Designing a helical minibinder against a Corynebacterium Rossmann-like domain

The chemical problem at this site is to cover a largely hydrophobic surface of helices and strands while accommodating the charges and exposed backbone at its rim. The target is an oxidoreductase/dehydrogenase Rossmann-like domain-containing protein from Corynebacterium, possibly a single domain of it. Every structure and binding outcome here is computed rather than measured.

Target sequence: MMPRPPRMRIWVLGSDPELERRLLDVGHRVTRSGGDGDVDMVLIAETTEAAVVSAVGTLPQLRGKILAHTCPGLAPLQPPDVVSVAFSRIHPALDVWAVASRDELGATLCELLLRELEYQFVGAEYRERLAAAYNALLQVAELPEELLLSLVRGLKQ

Starting binder, 63 residues: PSEAERRRVLSEALRALQEFRRGDPEARRRFKRIMEEARRREILSEAAIEAFEVILEFLEDNA

Computed backbone of the complex, before any changes:
């Protein structure tokens, strides 16, 4: 039986409505205004590097907190004294996230979180290969999308 | 290769992957044989075969 991570107060910058909904459904709190003493995690829900950089510029010191972003292809941010992770959707239609972290604590926390949210995840090195394979099966092999989604969404029976 | 045969091979490949995901110990071997036949008989393009093999790799890593 895997331990359940603590419920967190999560300061979200940007927007990912489905991710935010799942966070709320499992009991985390989501806020749009941060006080660095009152949040456990800052989540930069942006998909471009420029938006991530802009969001980082608005942040106070985050000592002892988790800092995450969802920008595809961007490495985990590296401010001092934080646990830093990056996890991004590999394709808009998939419930699979590419995870990158430079430390084991961040990777473990992110994977526990994603698993609890009923997402699947891969290491970031597989991101482009899986997205390309998905698109090739849709376009070149002309598979019905519903069948392909059933393989990659992690529905267990 | 006929359209019907292409559809059969695609359907059999998908079924084998679903059975692999559900823990069938024979499914990987069945899938590989389907891909080998599809390549040898030119029923599926190399791009499609490679894409199926990446999906199997994903399922193996997440089993």
């Amino acid at each position: 039986m895997m331990p359940r991570p603590p419920r967190m107060r999560i300061w979200v910058l940007g927007s990912d409505p489905e991710l935010e909904r799942r966070l709320l459904d499992v009991g985390h709190r989501v806020t749009r205004s941060g006080g660095d003493g009152d949040v456990d995690m800052v989540l930069i829900a942006e998909t471009t590097e420029a938006a991530v950089v802009s969001a980082v510029g608005t942040l106070p010191q985050l000592r002892g907190k988790i800092l995450a972003h969802t920008c595809p292809g961007l490495a985990p941010l590296q401010p001092p004294d934080v646990v830093s992770v990056a996890f991004s959707r590999i394709h808009p239609a998939l419930d699979v996230w590419a995870v990158a972290s430079r430390d084991e604590l961040g990777a473990t926390l992110c994977e526990l979180l994603l698993r609890e949210l009923e997402y699947q995840f891969v290491g970031a090195e597989y991101r482009e290969r899986l997205a390309a394979a998905y698109n090739a099966l849709l376009q070149v092999a002309e598979l019905p999308e519903e069948l392909l989604l059933s393989l990659v969404r992690g529905l267990k029976q | 290769p006929s359209e019907a045969e292409r559809r059969r091979v695609l359907s059999e490949a998908l079924r084998a992957l679903q059975e692999f995901r559900r823990g069938d110990p024979e499914a990987r071997r069945r899938f590989k044989r389907i891909m080998e036949e599809a390549r040898r008989r030119e029923i599926l393009s190399e791009a499609a075969i490679e894409a199926f093999e990446v999906i199997l790799e994903f399922l193996e890593d997440n089993a």

The binder meets the target with its first and third helices. Residues numbered up to 63 below are the binder's, and higher numbers are the target's. Each candidate is made from, and compared with, the best design so far.

The first candidate has R to V at position 6 and F to W at position 52, a pair predicted to reduce affinity. Originally R6 hydrogen-bonds to the backbone of target V140 and A141, and F52 rests against L137 and L143. Valine cannot make those bonds and tryptophan may be too large, but the new complex is too uncertain to tell. The starting design stays.

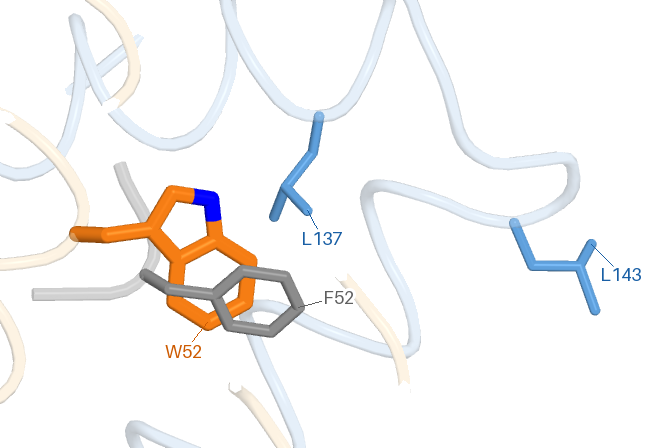
F to W at position 52 beside target L137 and L143, with the old side chain gray, the new one orange and target residues blue. Only one of the repeated predictions is pictured each time, with dashes for its possible hydrogen bonds; a bond that most other predictions lack is treated as absent in the text.

Introduce R to Y at position 21, F to Q at 52 and L to P at 59, and predicted binding declines. No reliable arrangement emerges. The candidate gives up R21's bonds to the backbone of target S150, L151 and G154, makes a hydrophobic contact polar and puts proline in a helix. Any of these could hurt, and none is kept.

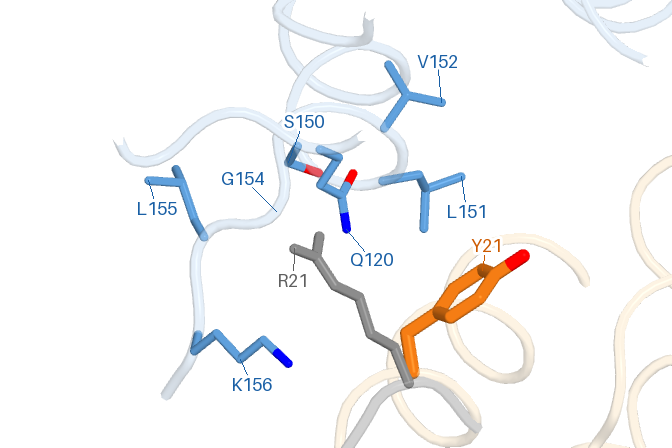
R to Y at position 21, overlaid on the earlier pose, near target S150, L151 and G154.

Q to L at position 18, R to E at 21 and I to F at 55 probably make a worse binder, by prediction, and are dropped. Glutamate cannot donate R21's hydrogen bonds. However, Q18's light touch on target L151 and I55's contact with L137 also change, and the uncertain structure cannot separate the effects.

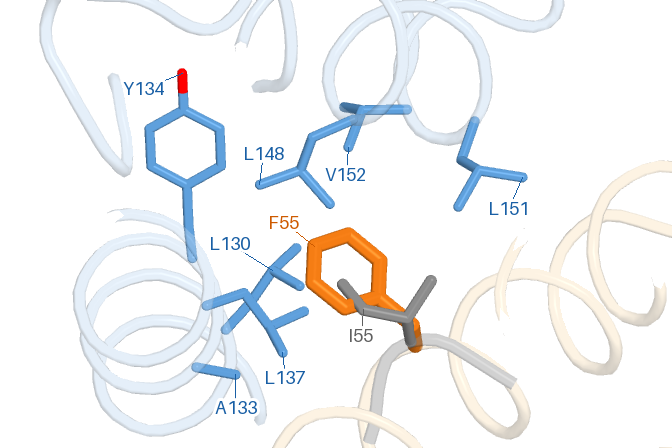
I to F at position 55 among target L137, L148, L151 and V152.

With D to E at position 61, the binder is predicted to hold the target about as firmly. Both acids only graze target Y126, so the extra length seems to add little. D61 stays.

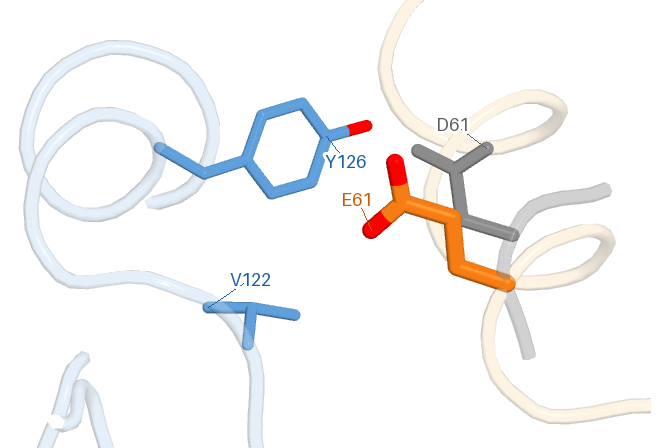
D to E at position 61 near target V122 and Y126.

L to A at position 10, L to M at 14 and L to H at 17, placed in the best design so far, shift predicted binding unfavorably. The leucines cover target L143, L147 and L151. Thinning this hydrophobic stripe may be the cost, though the candidate has no dependable placement. It is discarded.

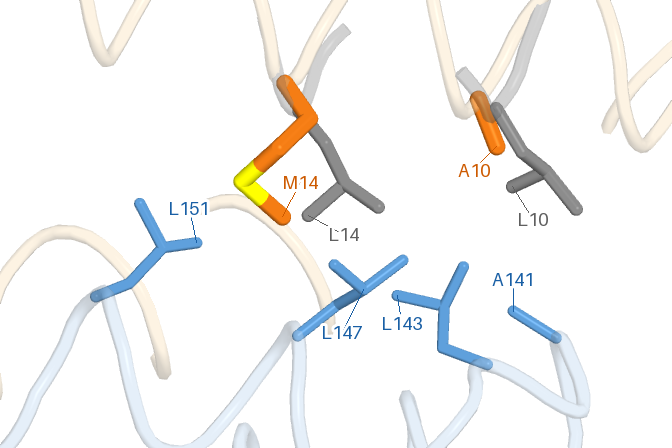
L to M at position 14 and L to A at 10, overlaid on the earlier pose, near target L143 and L147.

V to R at position 54 is predicted to reduce affinity. Valine sits against target R129 and A133. The new contacts are unresolved, but a long positive side chain beside R129 plausibly brings repulsion and crowding. V54 stays.

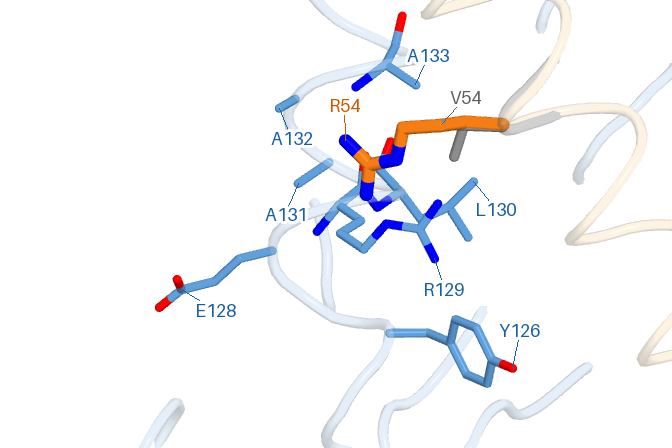
V to R at position 54, overlaid on the earlier pose, near target R129 and A133.

Introduce A to E at position 47, and predicted binding improves. Alanine makes no consistent contact, whereas glutamate reaches target A136 and V140, presumably with the nonpolar part of its side chain. Although R21 loses touch with G154, this becomes the best design so far.

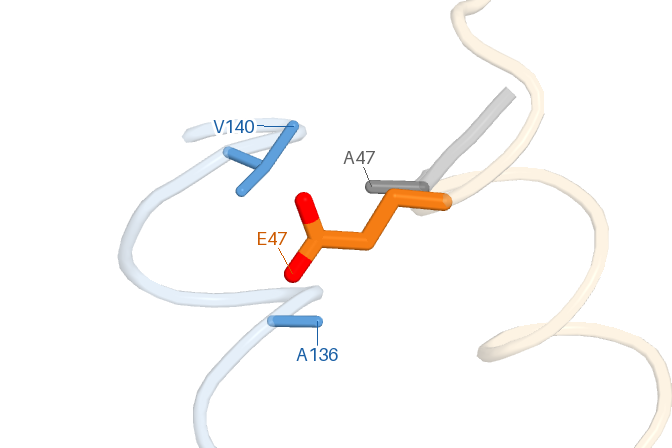
A to E at position 47 beside target A136 and V140.

L to W at position 10 and A to M at 48 give what is computed to be a much worse binder. L10 lies against target L143, and A48 skims L137 and A141. Both replacements add bulk that may not fit, though no trustworthy structure confirms this. Neither is kept.

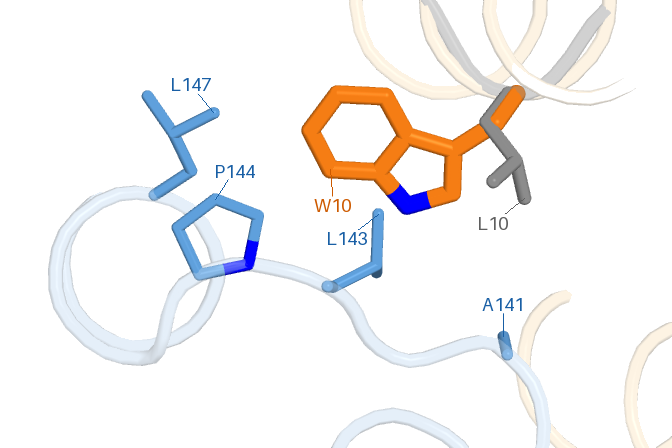
L to W at position 10, overlaid on the earlier pose, near target A141 and L143.

With A to E at position 51 and E to G at 57, the binder is expected to hold the target far less firmly. Its placement is uncertain. The pair puts a charge where A51 nestles against target A133 and L137, and removes E57's salt bridge to R129 and contact with Y126. Both are dropped.

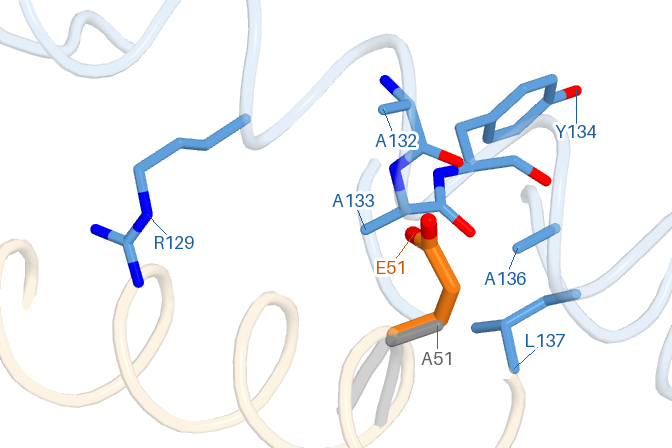
A to E at position 51, overlaid on the earlier pose, near target A133 and L137.

L to G at position 14 and R to Y at 21 shift predicted binding sharply downward and are rejected. Glycine leaves nothing to cover target L143, L147 and L151, and tyrosine is unlikely to reproduce arginine's backbone bonds. With the complex unresolved, both explanations are inferences.

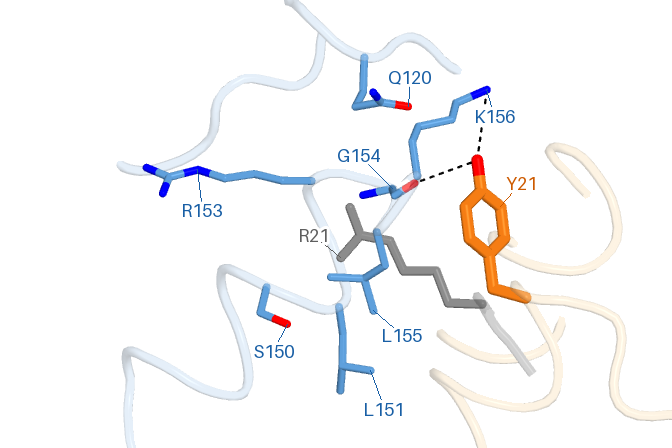
R to Y at position 21 near target S150, L151 and R153.

R to K at position 6 and I to L at 55 are predicted to lower affinity. Lysine still touches target A141 but loses the backbone hydrogen bonds, while leucine only brushes L137 and V152, which isoleucine sits firmly against. Even these conservative replacements seem to loosen the fit, and neither is retained.

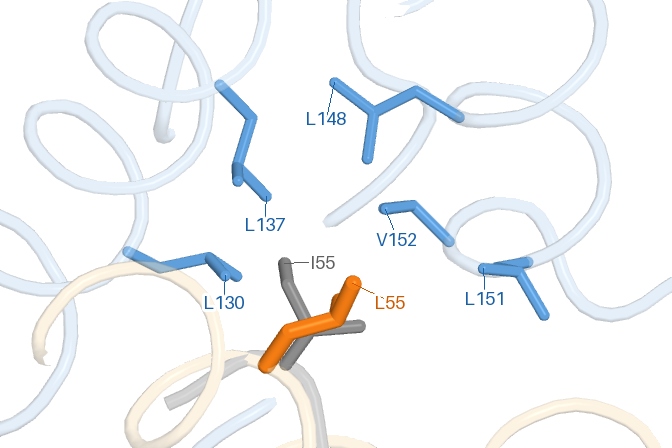
I to L at position 55 near target L137 and V152.

Introduce R to W at position 6 and A to L at 51, and predicted binding falls steeply. No credible arrangement is found. Tryptophan probably forfeits R6's backbone bonds, and leucine may crowd target A133 and L137 where alanine fits. The pair is discarded.

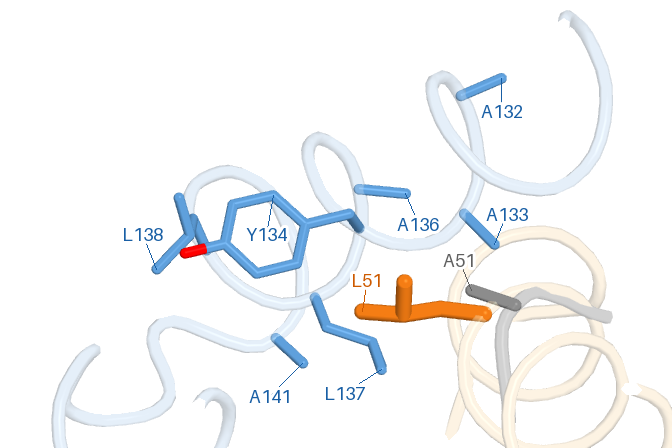
A to L at position 51, overlaid on the earlier pose, near target A133 and L137.

F to L at position 58 gives a probably worse binder in the prediction. The ring spans target V96, Q120, V122, L130 and V152, of which leucine keeps only L130. The smaller side chain apparently underfills this pocket, so F58 stays.

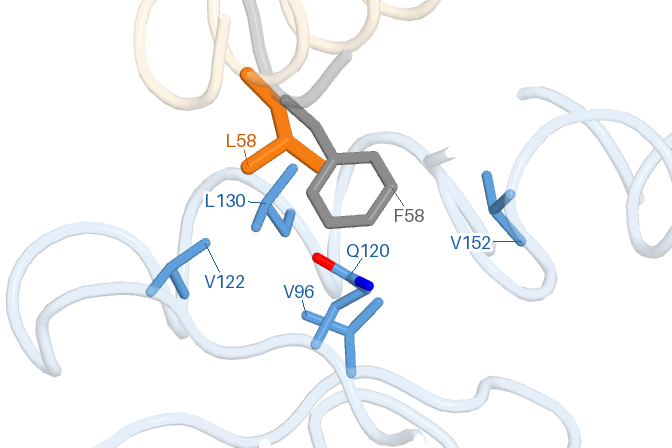
F to L at position 58 among target V96, V122, L130 and V152.

With L to M at position 14 and D to L at 61, the binder is predicted to hold the target more firmly. Methionine keeps leucine's contacts with target L143, L147 and L151, while L61 settles against Y126, which aspartate only grazes. That hydrophobic contact may explain the gain, though neither replacement is tested alone. Both carry forward.

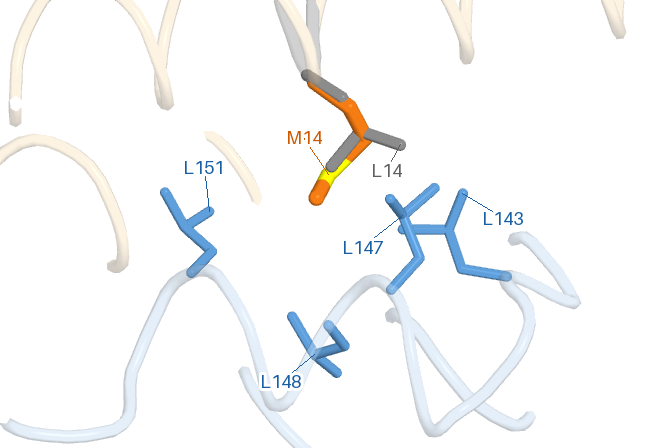
L to M at position 14 beside target L143, L147 and L151.

L to Q at position 10, I to F at 55 and N to L at 62 shift predicted binding strongly upward, giving a new best design so far. Q10 exchanges contact with target L143 for a hydrogen bond to A141's backbone. F55 keeps L137 and V152 and adds L148 and L151. L62 trades a bond to F121's backbone for packing against Q120 and V152. The credit cannot be divided, but F55's presence suggests that its earlier poor showing depended on the surrounding sequence.

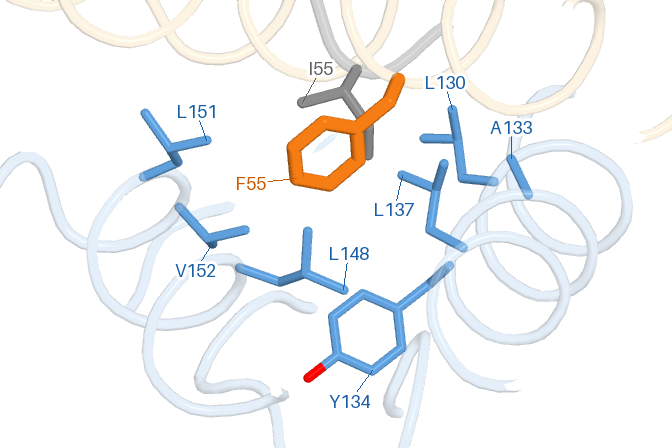
I to F at position 55 among target L137, L148, L151 and V152.

L to F at position 62 is predicted to reduce affinity. The ring reaches target V122, L155 and Q157 but leaves V152, and R21 exchanges its bonds to Q120 and V152 for others. Wider reach apparently does not repay that rearrangement, so L62 stays.

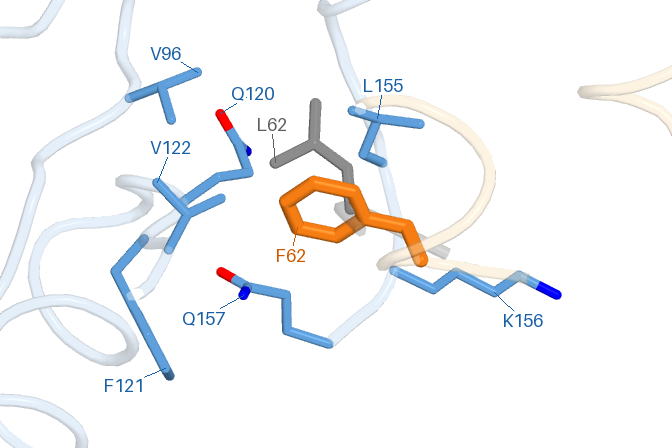
L to F at position 62 near target Q120, V122, L155 and Q157.

Introduce R to K at position 22, E to Q at 47 and V to E at 54, and predicted binding declines. Position 22 stays off the interface, and Q47 still touches target V140. E54 gains a salt bridge to R129 but loses L130, while F58 loses L94 and L62 loses V152. The lost packing may outweigh the charge pair, and all three replacements are dropped.

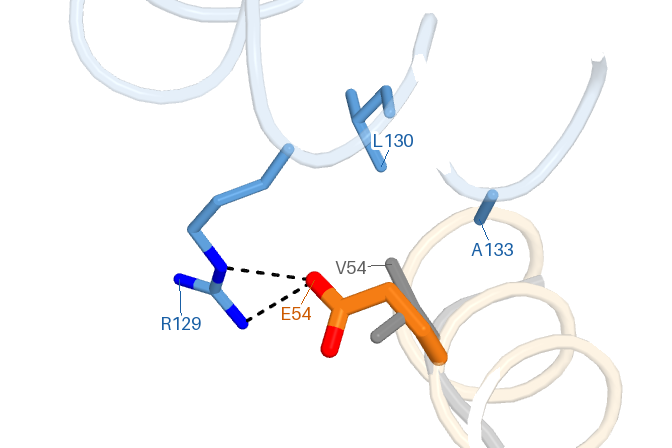
V to E at position 54 beside target R129, L130 and A133.

A to F at position 48 and F to I at 55 make a much worse binder by prediction and are not kept. F48 gains contact with target V140, but I55 no longer reaches L148. R6 also loses a salt bridge to E142, and Q10 lets go of A141, perhaps because the added bulk at 48 displaces the first helix.

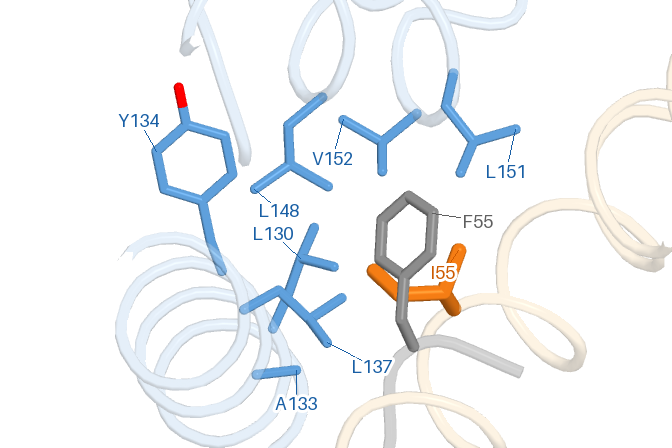
F to I at position 55 near target L137, L148, L151 and V152.

The best design overall carries Q10, M14, E47, F55, L61 and L62. It is predicted to bind far better than the start, with a confidently modelled interface.

Final binder: PSEAERRRVQSEAMRALQEFRRGDPEARRRFKRIMEEARRREILSEEAIEAFEVFLEFLELLA

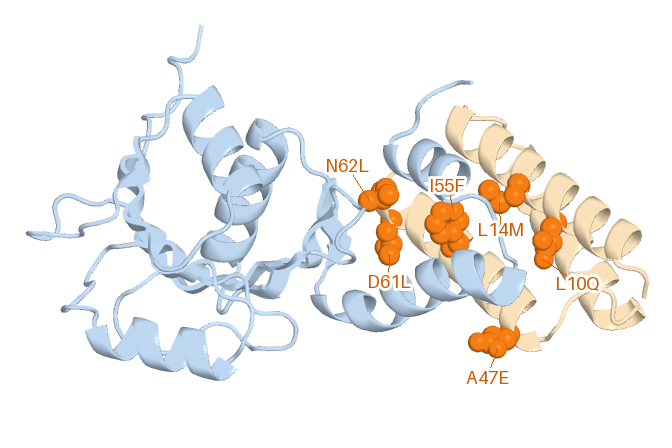
The final complex, with the target pale blue, the binder pale orange and side chains that differ from the start as orange spheres.

The predictions favor a hydrophobic center with carefully sized side chains. That means aromatic rings at binder position 58, over target V96, V122 and L130, and at 52 and 55, around L137. Beside A133, they favor small nonpolar residues at 51 and 54. M14 and L17 cover the region from L143 to L151, while E47, L61 and L62 extend the contact to V140, Y126 and V152. At the rim, the favored designs keep R6 near E142, Q10 and R21 as donors to the target backbone, and E57 paired with R129.

The clearest things to avoid, each predicted to hurt on its own, are arginine at 54, leucine at 58 and phenylalanine at 62. Enlarging 48 or 51 and replacing R6 or R21 also look unfavorable, though that evidence comes only from combined replacements.